Interviewer: The target is a PqqD family protein from Micrococcaceae: MDKWYRPSGIAFELCEEAVYVLDLRDLQGDLRPRALQGPAAAIWLTLGTVDSPCPELDLVKSVAEEYGMELHEIEGPALDFLRDLESAGLAERMHA

The starting binder is a nanobody, numbered sequentially along its chain: QVQLQESGGGLVQAGGSLRLSCAASRSDFRIFAMNWYRQPPGMQRELVATILNSGIIKYADSVKGRFTISRDRARNTVYLQMNSLKPEDTGVYYCNAFVINRAAGWIDQYWGQGTQVTVSS

Predicted structure:
């Protein structure tokens, strides 16, 4: 089962209902802040750390509970977003 | 709209010091980060230092130990203390701010006009 975490060196701030993210690892170019809203912010906040990565199923369940949705309704979109975060280098997975 | 105004640039001999200031024109915004960039002559601009609202600070390797970023929240001003200046520190220094737009849930980015720093050998 894959586990997910935020790499170290990514700063973020929760403000009201959005999470604002800044990757501080690559200082060769311009800094590129991002804003995450709604379910995307929830997914981001539920990621673990490298020392305590979050199991994928627990992450999906936590988001489903927060939004009052059934697991099958949110699992696909949540996994797609996790893959998007991985593509952007903002989330990493640890294979078990 | 936020306007950023840099000051404190000038001509200084190698080994000298300068203090740059960047004042924001308004205080009704939530600033996520304040950044200093520099653009050496004929080169692409590069990040020098960043200070986040949280207090996290990062420096480019080329300036660590010589430059210090700080901020005065009451004056909406960020500073860059530049010590032990070298000719390679020559360039236009730009202040940059990331500002949270709470109503829209996005980040606006603002740039100052820049201040020239020239370090002679």
């Amino acid at each position: 089962m894959d586990k997910w975490y935020r790499p170290s060196g990514i700063a973020f701030e929760l403000c009201e209902e959005a999470v604002y993210v800044l990757d501080l690892r690559d200082l060769q170019g311009d800094l590129r802040p991002r804003a995450l809203q709604g379910p995307a912010a929830a997914i981001w906040l539920t990621l673990g750390t490298v020392d305590s990565p979050c199991p994928e199923l627990d992450l999906v369940k936590s988001v489903a509970e927060e939004y009052g949705m059934e697991l099958h309704e949110i699992e696909g979109p949540a996994l797609d977003f996790l893959r998007d975060l991985e593509s952007a280098g903002l989330a990493e997975r640890m294979h078990a | 709209q936020v306007q950023l105004q840099e000051s404190g640039g000038g001509l200084v001999q190698a080994g000298g010091s300068l203090r740059l200031s960047c004042a924001a024109s308004r205080s009704d915004f939530r600033i996520f980060a304040m950044n200093w960039y520099r653009q050496p002559p004929g080169m692409q601009r590069e990040l020098v230092a960043t200070i986040l609202n949280s207090g996290i600070i990062k420096y480019a390797d080329s300036v660590k130990g010589r430059f210090t970023i700080s901020r005065d929240r009451a004056r909406n001003t960020v500073y860059l203390q530049m010590n032990s200046l070298k000719p390679e520190d020559t360039g236009v220094y730009y202040c940059n701010a990331f500002v949270i737009n709470r109503a829209a849930g996005w980040i606006d980015q603002y740039w100052g006009q820049g201040t020239q720093v020239t370090v002679s050998s």

Where do they meet?

Designer: On a patch of target strands and loops. The binder's CDRs cover the target's Tyr20, Leu22, Leu24 and Pro33, while its framework meets Leu27 and Leu31. Binder Arg30 and Arg45 form salt bridges with target Glu13 and Asp30, respectively. All structures and binding effects here are computed and would need experimental confirmation. Each variant is compared with the template, the best design so far.

Interviewer: Does swapping the binder's isoleucine 56 to tyrosine help or hurt?

Designer: It hurts, in the prediction. Ile56, in CDR2, only grazes target Ala11 and Leu24. A large ring may be awkward at this edge, but the variant has no reliable placement to confirm that.

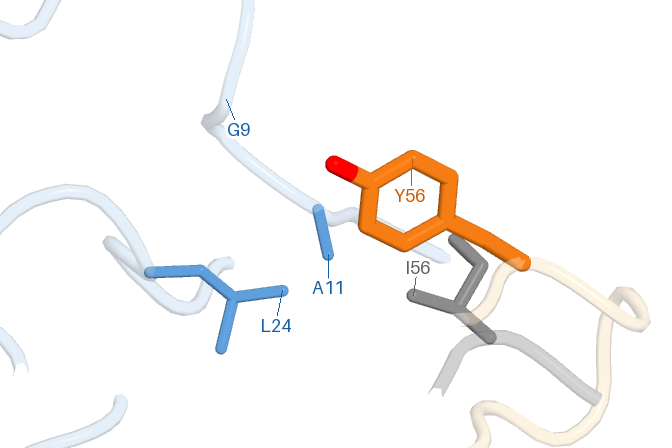
Isoleucine 56 to tyrosine near target Gly9, Ala11 and Leu24, with the old side chain gray, the new one orange and target residues blue. Only one of the repeated predictions is pictured each time, with dashes for its possible hydrogen bonds; only those that persist from model to model count as bonds in the text.

Interviewer: Describe the change in predicted affinity from phenylalanine 32 to tyrosine.

Designer: Predicted affinity falls. Phe32, in CDR1, nestles against target Glu13, Tyr20, Val21 and Leu22. The new arrangement is uncertain, but this largely hydrophobic spot may have no room or partner for a hydroxyl.

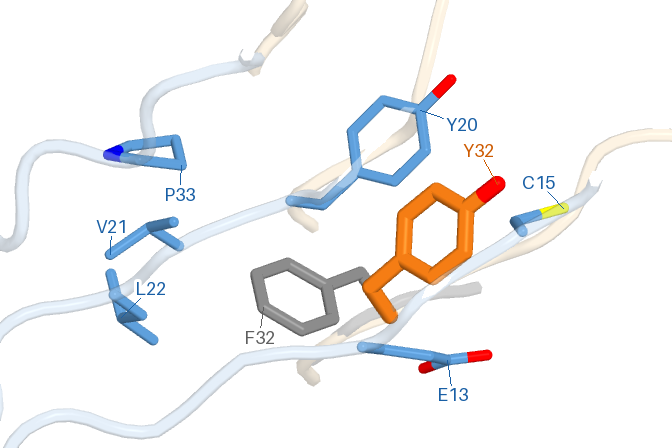
Phenylalanine 32 to tyrosine, overlaid on the template's pose, near target Glu13, Tyr20, Val21 and Leu22.

Interviewer: Is the phenylalanine 98 to tryptophan variant expected to keep, gain or lose binding?

Designer: It is likely to lose binding. Phe98, in CDR3, rests against target Leu22, Leu31 and Pro33. Tryptophan's double ring may fit those nonpolar neighbors poorly, though its position is unresolved.

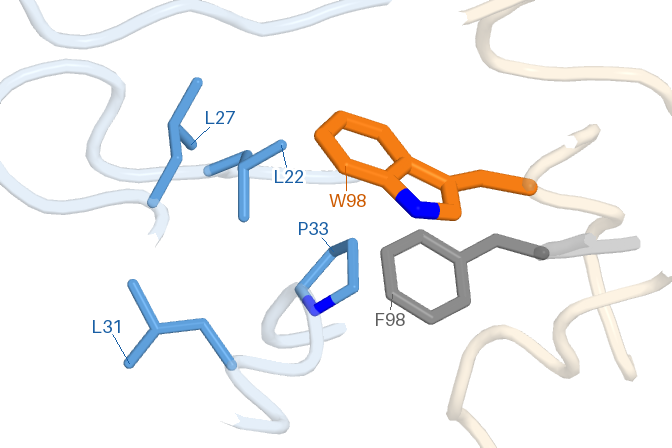
Phenylalanine 98 to tryptophan near target Leu22, Leu31 and Pro33.

Interviewer: Imagine changing only phenylalanine 98 to proline. How would affinity compare?

Designer: Predicted affinity is lower than the template's, with no dependable docking. Proline probably cannot reach across the same three target residues, and it also constrains the backbone.

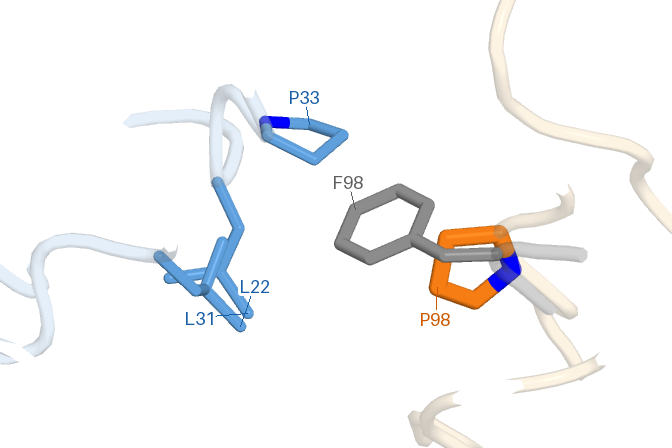
Phenylalanine 98 to proline, overlaid on the template's pose, near target Leu22, Leu31 and Pro33.

Interviewer: Does asparagine 53 to glutamine help or hurt?

Designer: It is predicted to hurt. Asn53, in CDR2, lightly brushes target Glu13. Glutamine keeps the amide but extends it by a carbon, perhaps too far. Its contacts cannot be established.

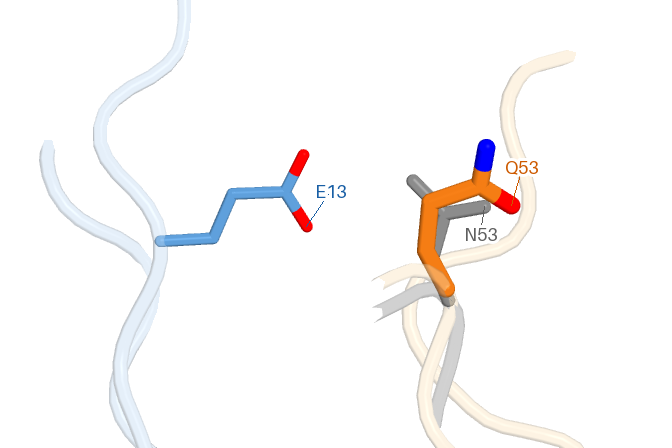
Asparagine 53 to glutamine near target Glu13.

Interviewer: What happens to predicted affinity with glycine 105 to aspartate?

Designer: It falls. Gly105, in CDR3, skims target Tyr20, Ala35 and Gln37. The variant's placement is unclear, but a short, negatively charged side chain may be unwelcome near the target's acidic Glu16 and Glu17.

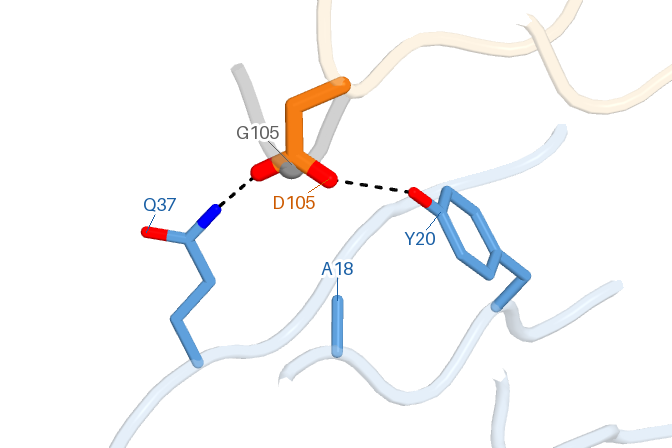
Glycine 105 to aspartate near target Ala18, Tyr20 and Gln37.

Interviewer: Should alanine 33 to valine keep, gain or lose binding?

Designer: It is expected to lose binding. Ala33, in CDR1, makes only slight contact with target Leu22. Valine's branches may crowd that space, although no trustworthy structure shows it.

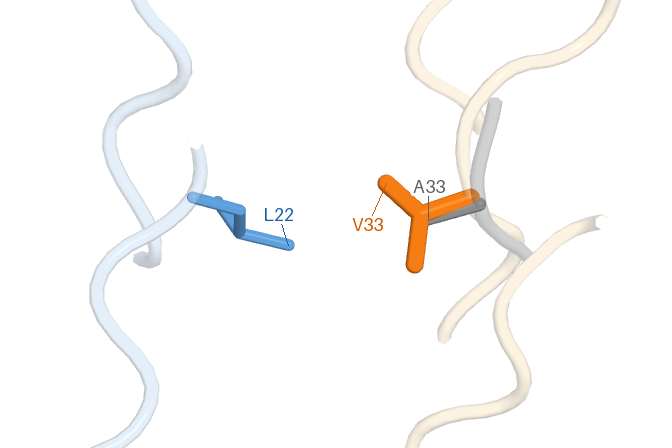
Alanine 33 to valine, overlaid on the template's pose, near target Leu22.

Interviewer: Suppose the only difference is asparagine 53 to aspartate. How does affinity compare?

Designer: Predicted affinity is roughly unchanged, so the template stays. Aspartate matches asparagine's size, hinting that length matters more than charge here, even beside target Glu13. That is tentative, since this variant's binding geometry is also uncertain.

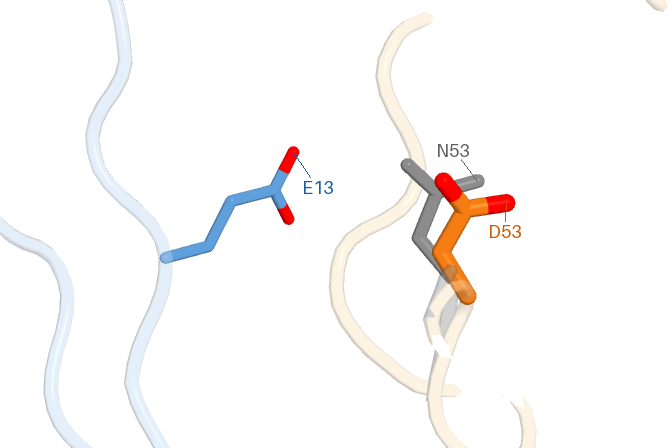
Asparagine 53 to aspartate near target Glu13.

Interviewer: Does isoleucine 107 to methionine help or hurt?

Designer: It hurts predicted binding. Ile107, in CDR3, lies against the rings of target Tyr20 and Pro33. Methionine is also hydrophobic, but may be too flexible to fill the space as well. Where it settles is unclear.

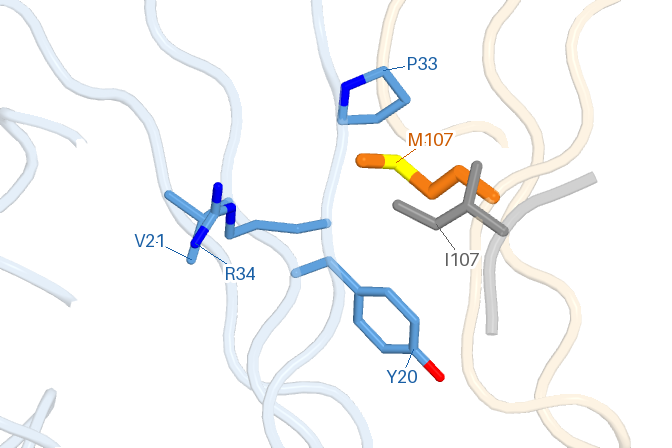
Isoleucine 107 to methionine near target Tyr20 and Pro33.

Interviewer: How does predicted affinity respond to phenylalanine 32 to arginine?

Designer: It drops, and the complex is poorly defined. Arginine could in principle pair with target Glu13, but it gives up the ring against Tyr20, Val21 and Leu22. Together with tyrosine, this suggests a preference for a nonpolar side chain.

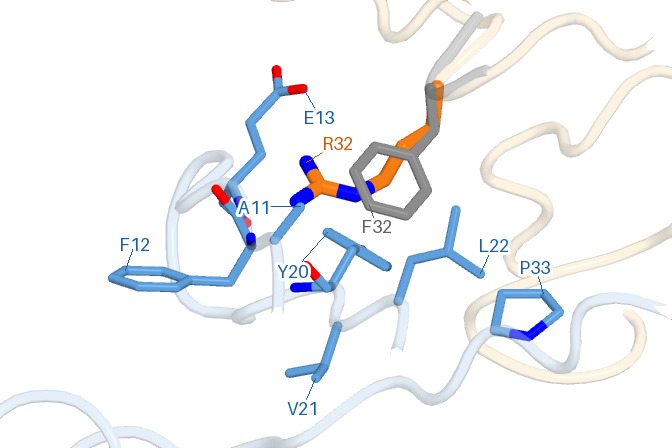
Phenylalanine 32 to arginine, overlaid on the template's pose, near target Glu13, Tyr20, Val21 and Leu22.

Interviewer: Would you expect tyrosine 59 to histidine to keep, gain or lose binding?

Designer: It is likely to lose binding. Tyr59, in CDR2, just reaches target Leu27, and the variant has no secure placement. So faint a contact does not explain the result.

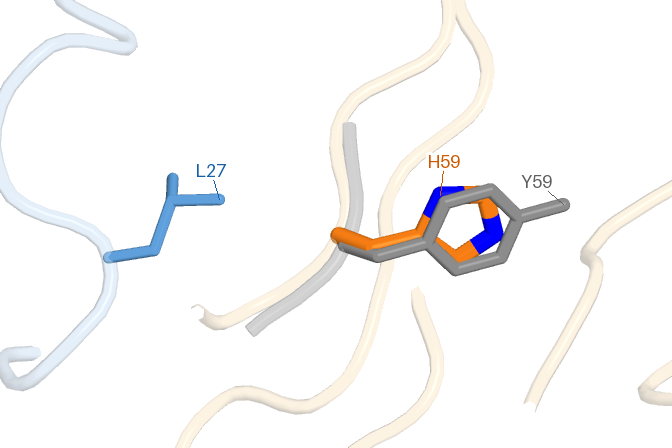
Tyrosine 59 to histidine near target Leu27.

Interviewer: Picture the template with only glutamine 109 to glutamate. How does affinity compare?

Designer: Predicted affinity is higher, and this becomes the template. Neither residue at this CDR3 position makes steady contact with the target, and binder Phe98 loses its contact with target Leu22. The contacts leave the gain unexplained.

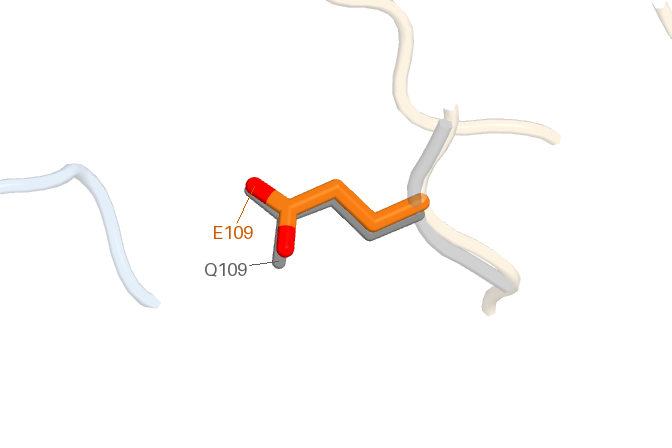
Glutamine 109 to glutamate, with no target residue close enough to draw.

Interviewer: Does glycine 105 to glutamine help or hurt?

Designer: It helps in the prediction, and joins Glu109 in the template. In the preceding template, Gly105 makes a backbone hydrogen bond to target Gln37. Glutamine keeps it and adds side-chain contact with target Ala18 and Gln37, while binder Phe98 regains target Leu22. So there is room here, and a longer, neutral side chain seems to use it better than aspartate.

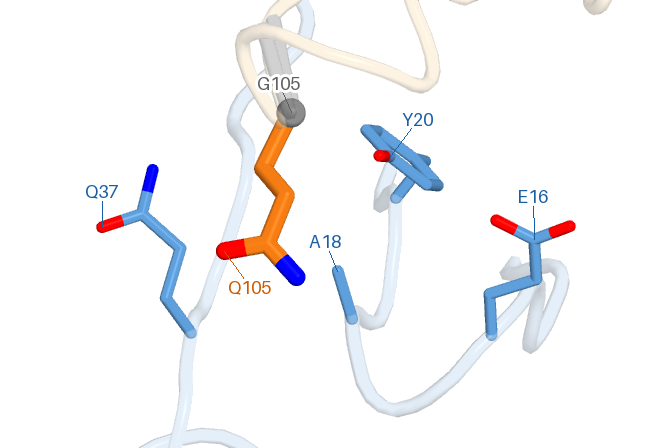
Glycine 105 to glutamine near target Ala18, Tyr20 and Gln37.

Interviewer: Describe the change in predicted affinity from phenylalanine 98 to leucine.

Designer: Predicted affinity falls sharply, and no convincing arrangement emerges. Leucine stays hydrophobic but lacks the flat ring that spans target Leu22, Leu31 and Pro33. With tryptophan and proline also worse, this position appears to demand a particular size and shape.

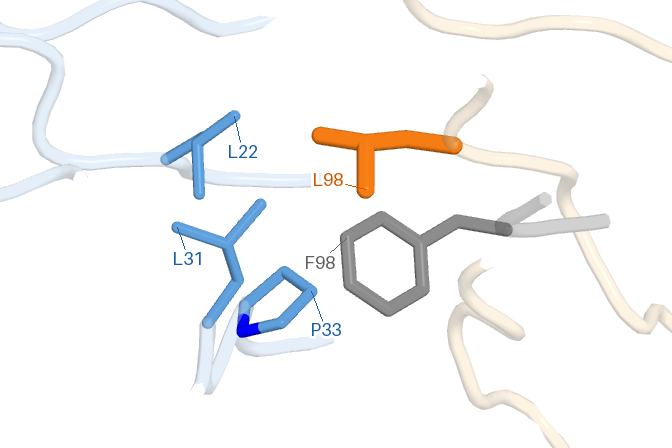
Phenylalanine 98 to leucine near target Leu22, Leu31 and Pro33.

Interviewer: Is alanine 33 to phenylalanine expected to keep, gain or lose binding?

Designer: It is likely to lose a great deal. Where alanine grazes target Leu22, the ring presses on Leu22, Leu31 and Pro33, the very residues binder Phe98 covers. Its neighbors rearrange: binder Phe32 trades target Val21 for Phe12, Arg30 loses target Cys15, and Leu52 loses target Leu22. Binder Lys58 and Phe98 pick up target Leu27 and Arg32, respectively. As with valine, I infer that added bulk disturbs the fit, despite the new contacts.

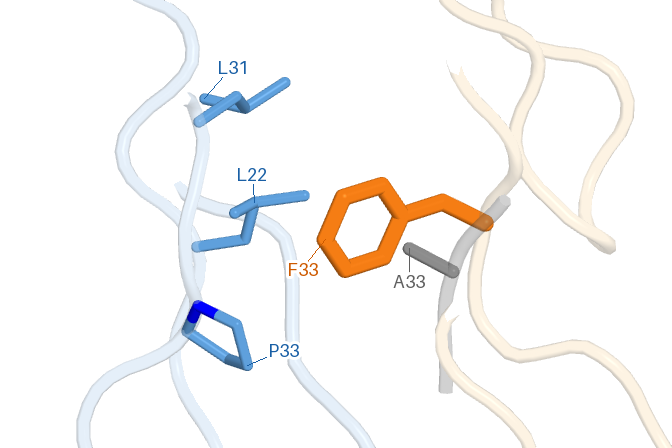
Alanine 33 to phenylalanine near target Leu22, Leu31 and Pro33.

Interviewer: Imagine changing just lysine 58 to isoleucine. How would affinity compare?

Designer: Predicted affinity is far lower. Lys58, in CDR2, leans on target Leu24, and isoleucine meets both Leu24 and Leu27, so the contacts do not account for the drop. Losing a positive charge against an acidic target is one possibility.

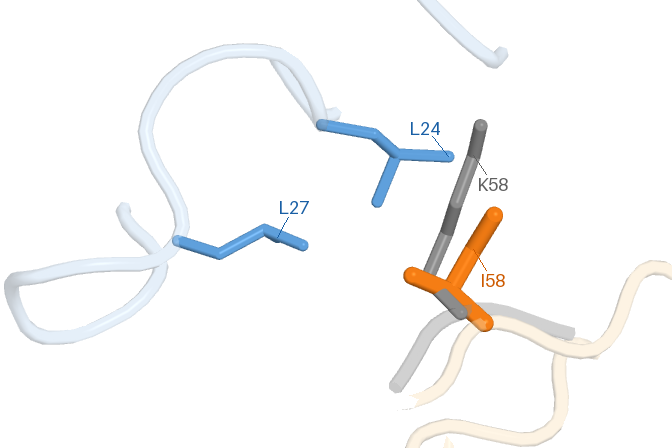
Lysine 58 to isoleucine near target Leu24 and Leu27.

Interviewer: Does tryptophan 106 to arginine help or hurt?

Designer: It is predicted to help, and is carried forward. Both residues, in CDR3, only skim target Tyr20 and Ala35, and binder Phe98 again loses target Leu22. No new contact explains the gain. Arginine may suit the target's overall negative charge, or tolerate solvent better than a little-used ring.

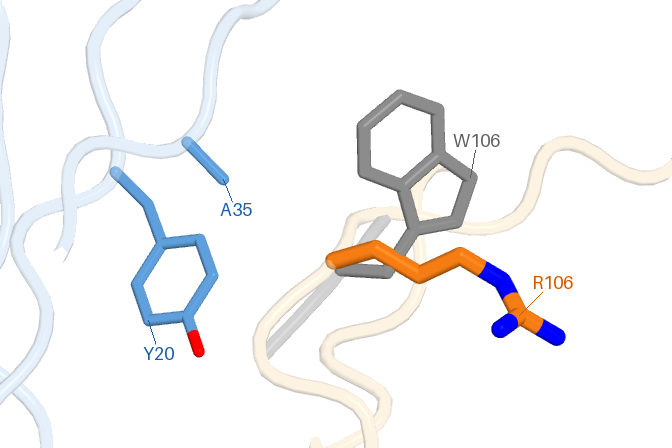
Tryptophan 106 to arginine near target Tyr20 and Ala35.

Interviewer: Which design comes out best overall?

Designer: The one combining Gln105, Arg106 and Glu109. Its predicted binding is far better than the starting binder's, and its modelled interface is confident. Its sequence is: QVQLQESGGGLVQAGGSLRLSCAASRSDFRIFAMNWYRQPPGMQRELVATILNSGIIKYADSVKGRFTISRDRARNTVYLQMNSLKPEDTGVYYCNAFVINRAAQRIDEYWGQGTQVTVSS

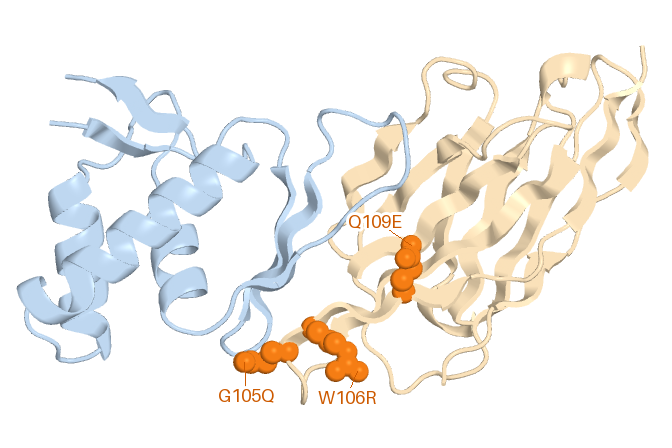
The final complex, with the target pale blue, the binder pale orange and side chains that differ from the start as orange spheres.

Interviewer: What does this target want from a binder?

Designer: The predictions favor a closely fitted hydrophobic center. That means binder Phe32 against target Tyr20, Val21 and Leu22, Phe98 against Leu31 and Pro33, and Ile107 against Tyr20 and Pro33, with a small alanine at binder position 33. Binder Leu47, Leu52 and Ile100 extend that surface, though no swap tests them.

Around it, the model retains the salt bridges from binder Arg30 and Arg45, a hydrogen bond from binder Tyr37 to target Leu31's backbone, and another from binder Asn53 to target Glu13. It favors a short polar side chain at binder position 53, lysine at 58, and glutamine at 105 beside target Ala18 and Gln37. Arginine at 106 and glutamate at 109 are favored too, for less evident reasons.

The predictions argue against reshaping the central phenylalanines or Ile107, enlarging Ala33 or Ile56, trading Tyr59 for histidine, or putting aspartate at 105. Extra hydrophobic contact alone is a poor guide: at binder positions 33 and 58, it comes with much weaker predicted binding.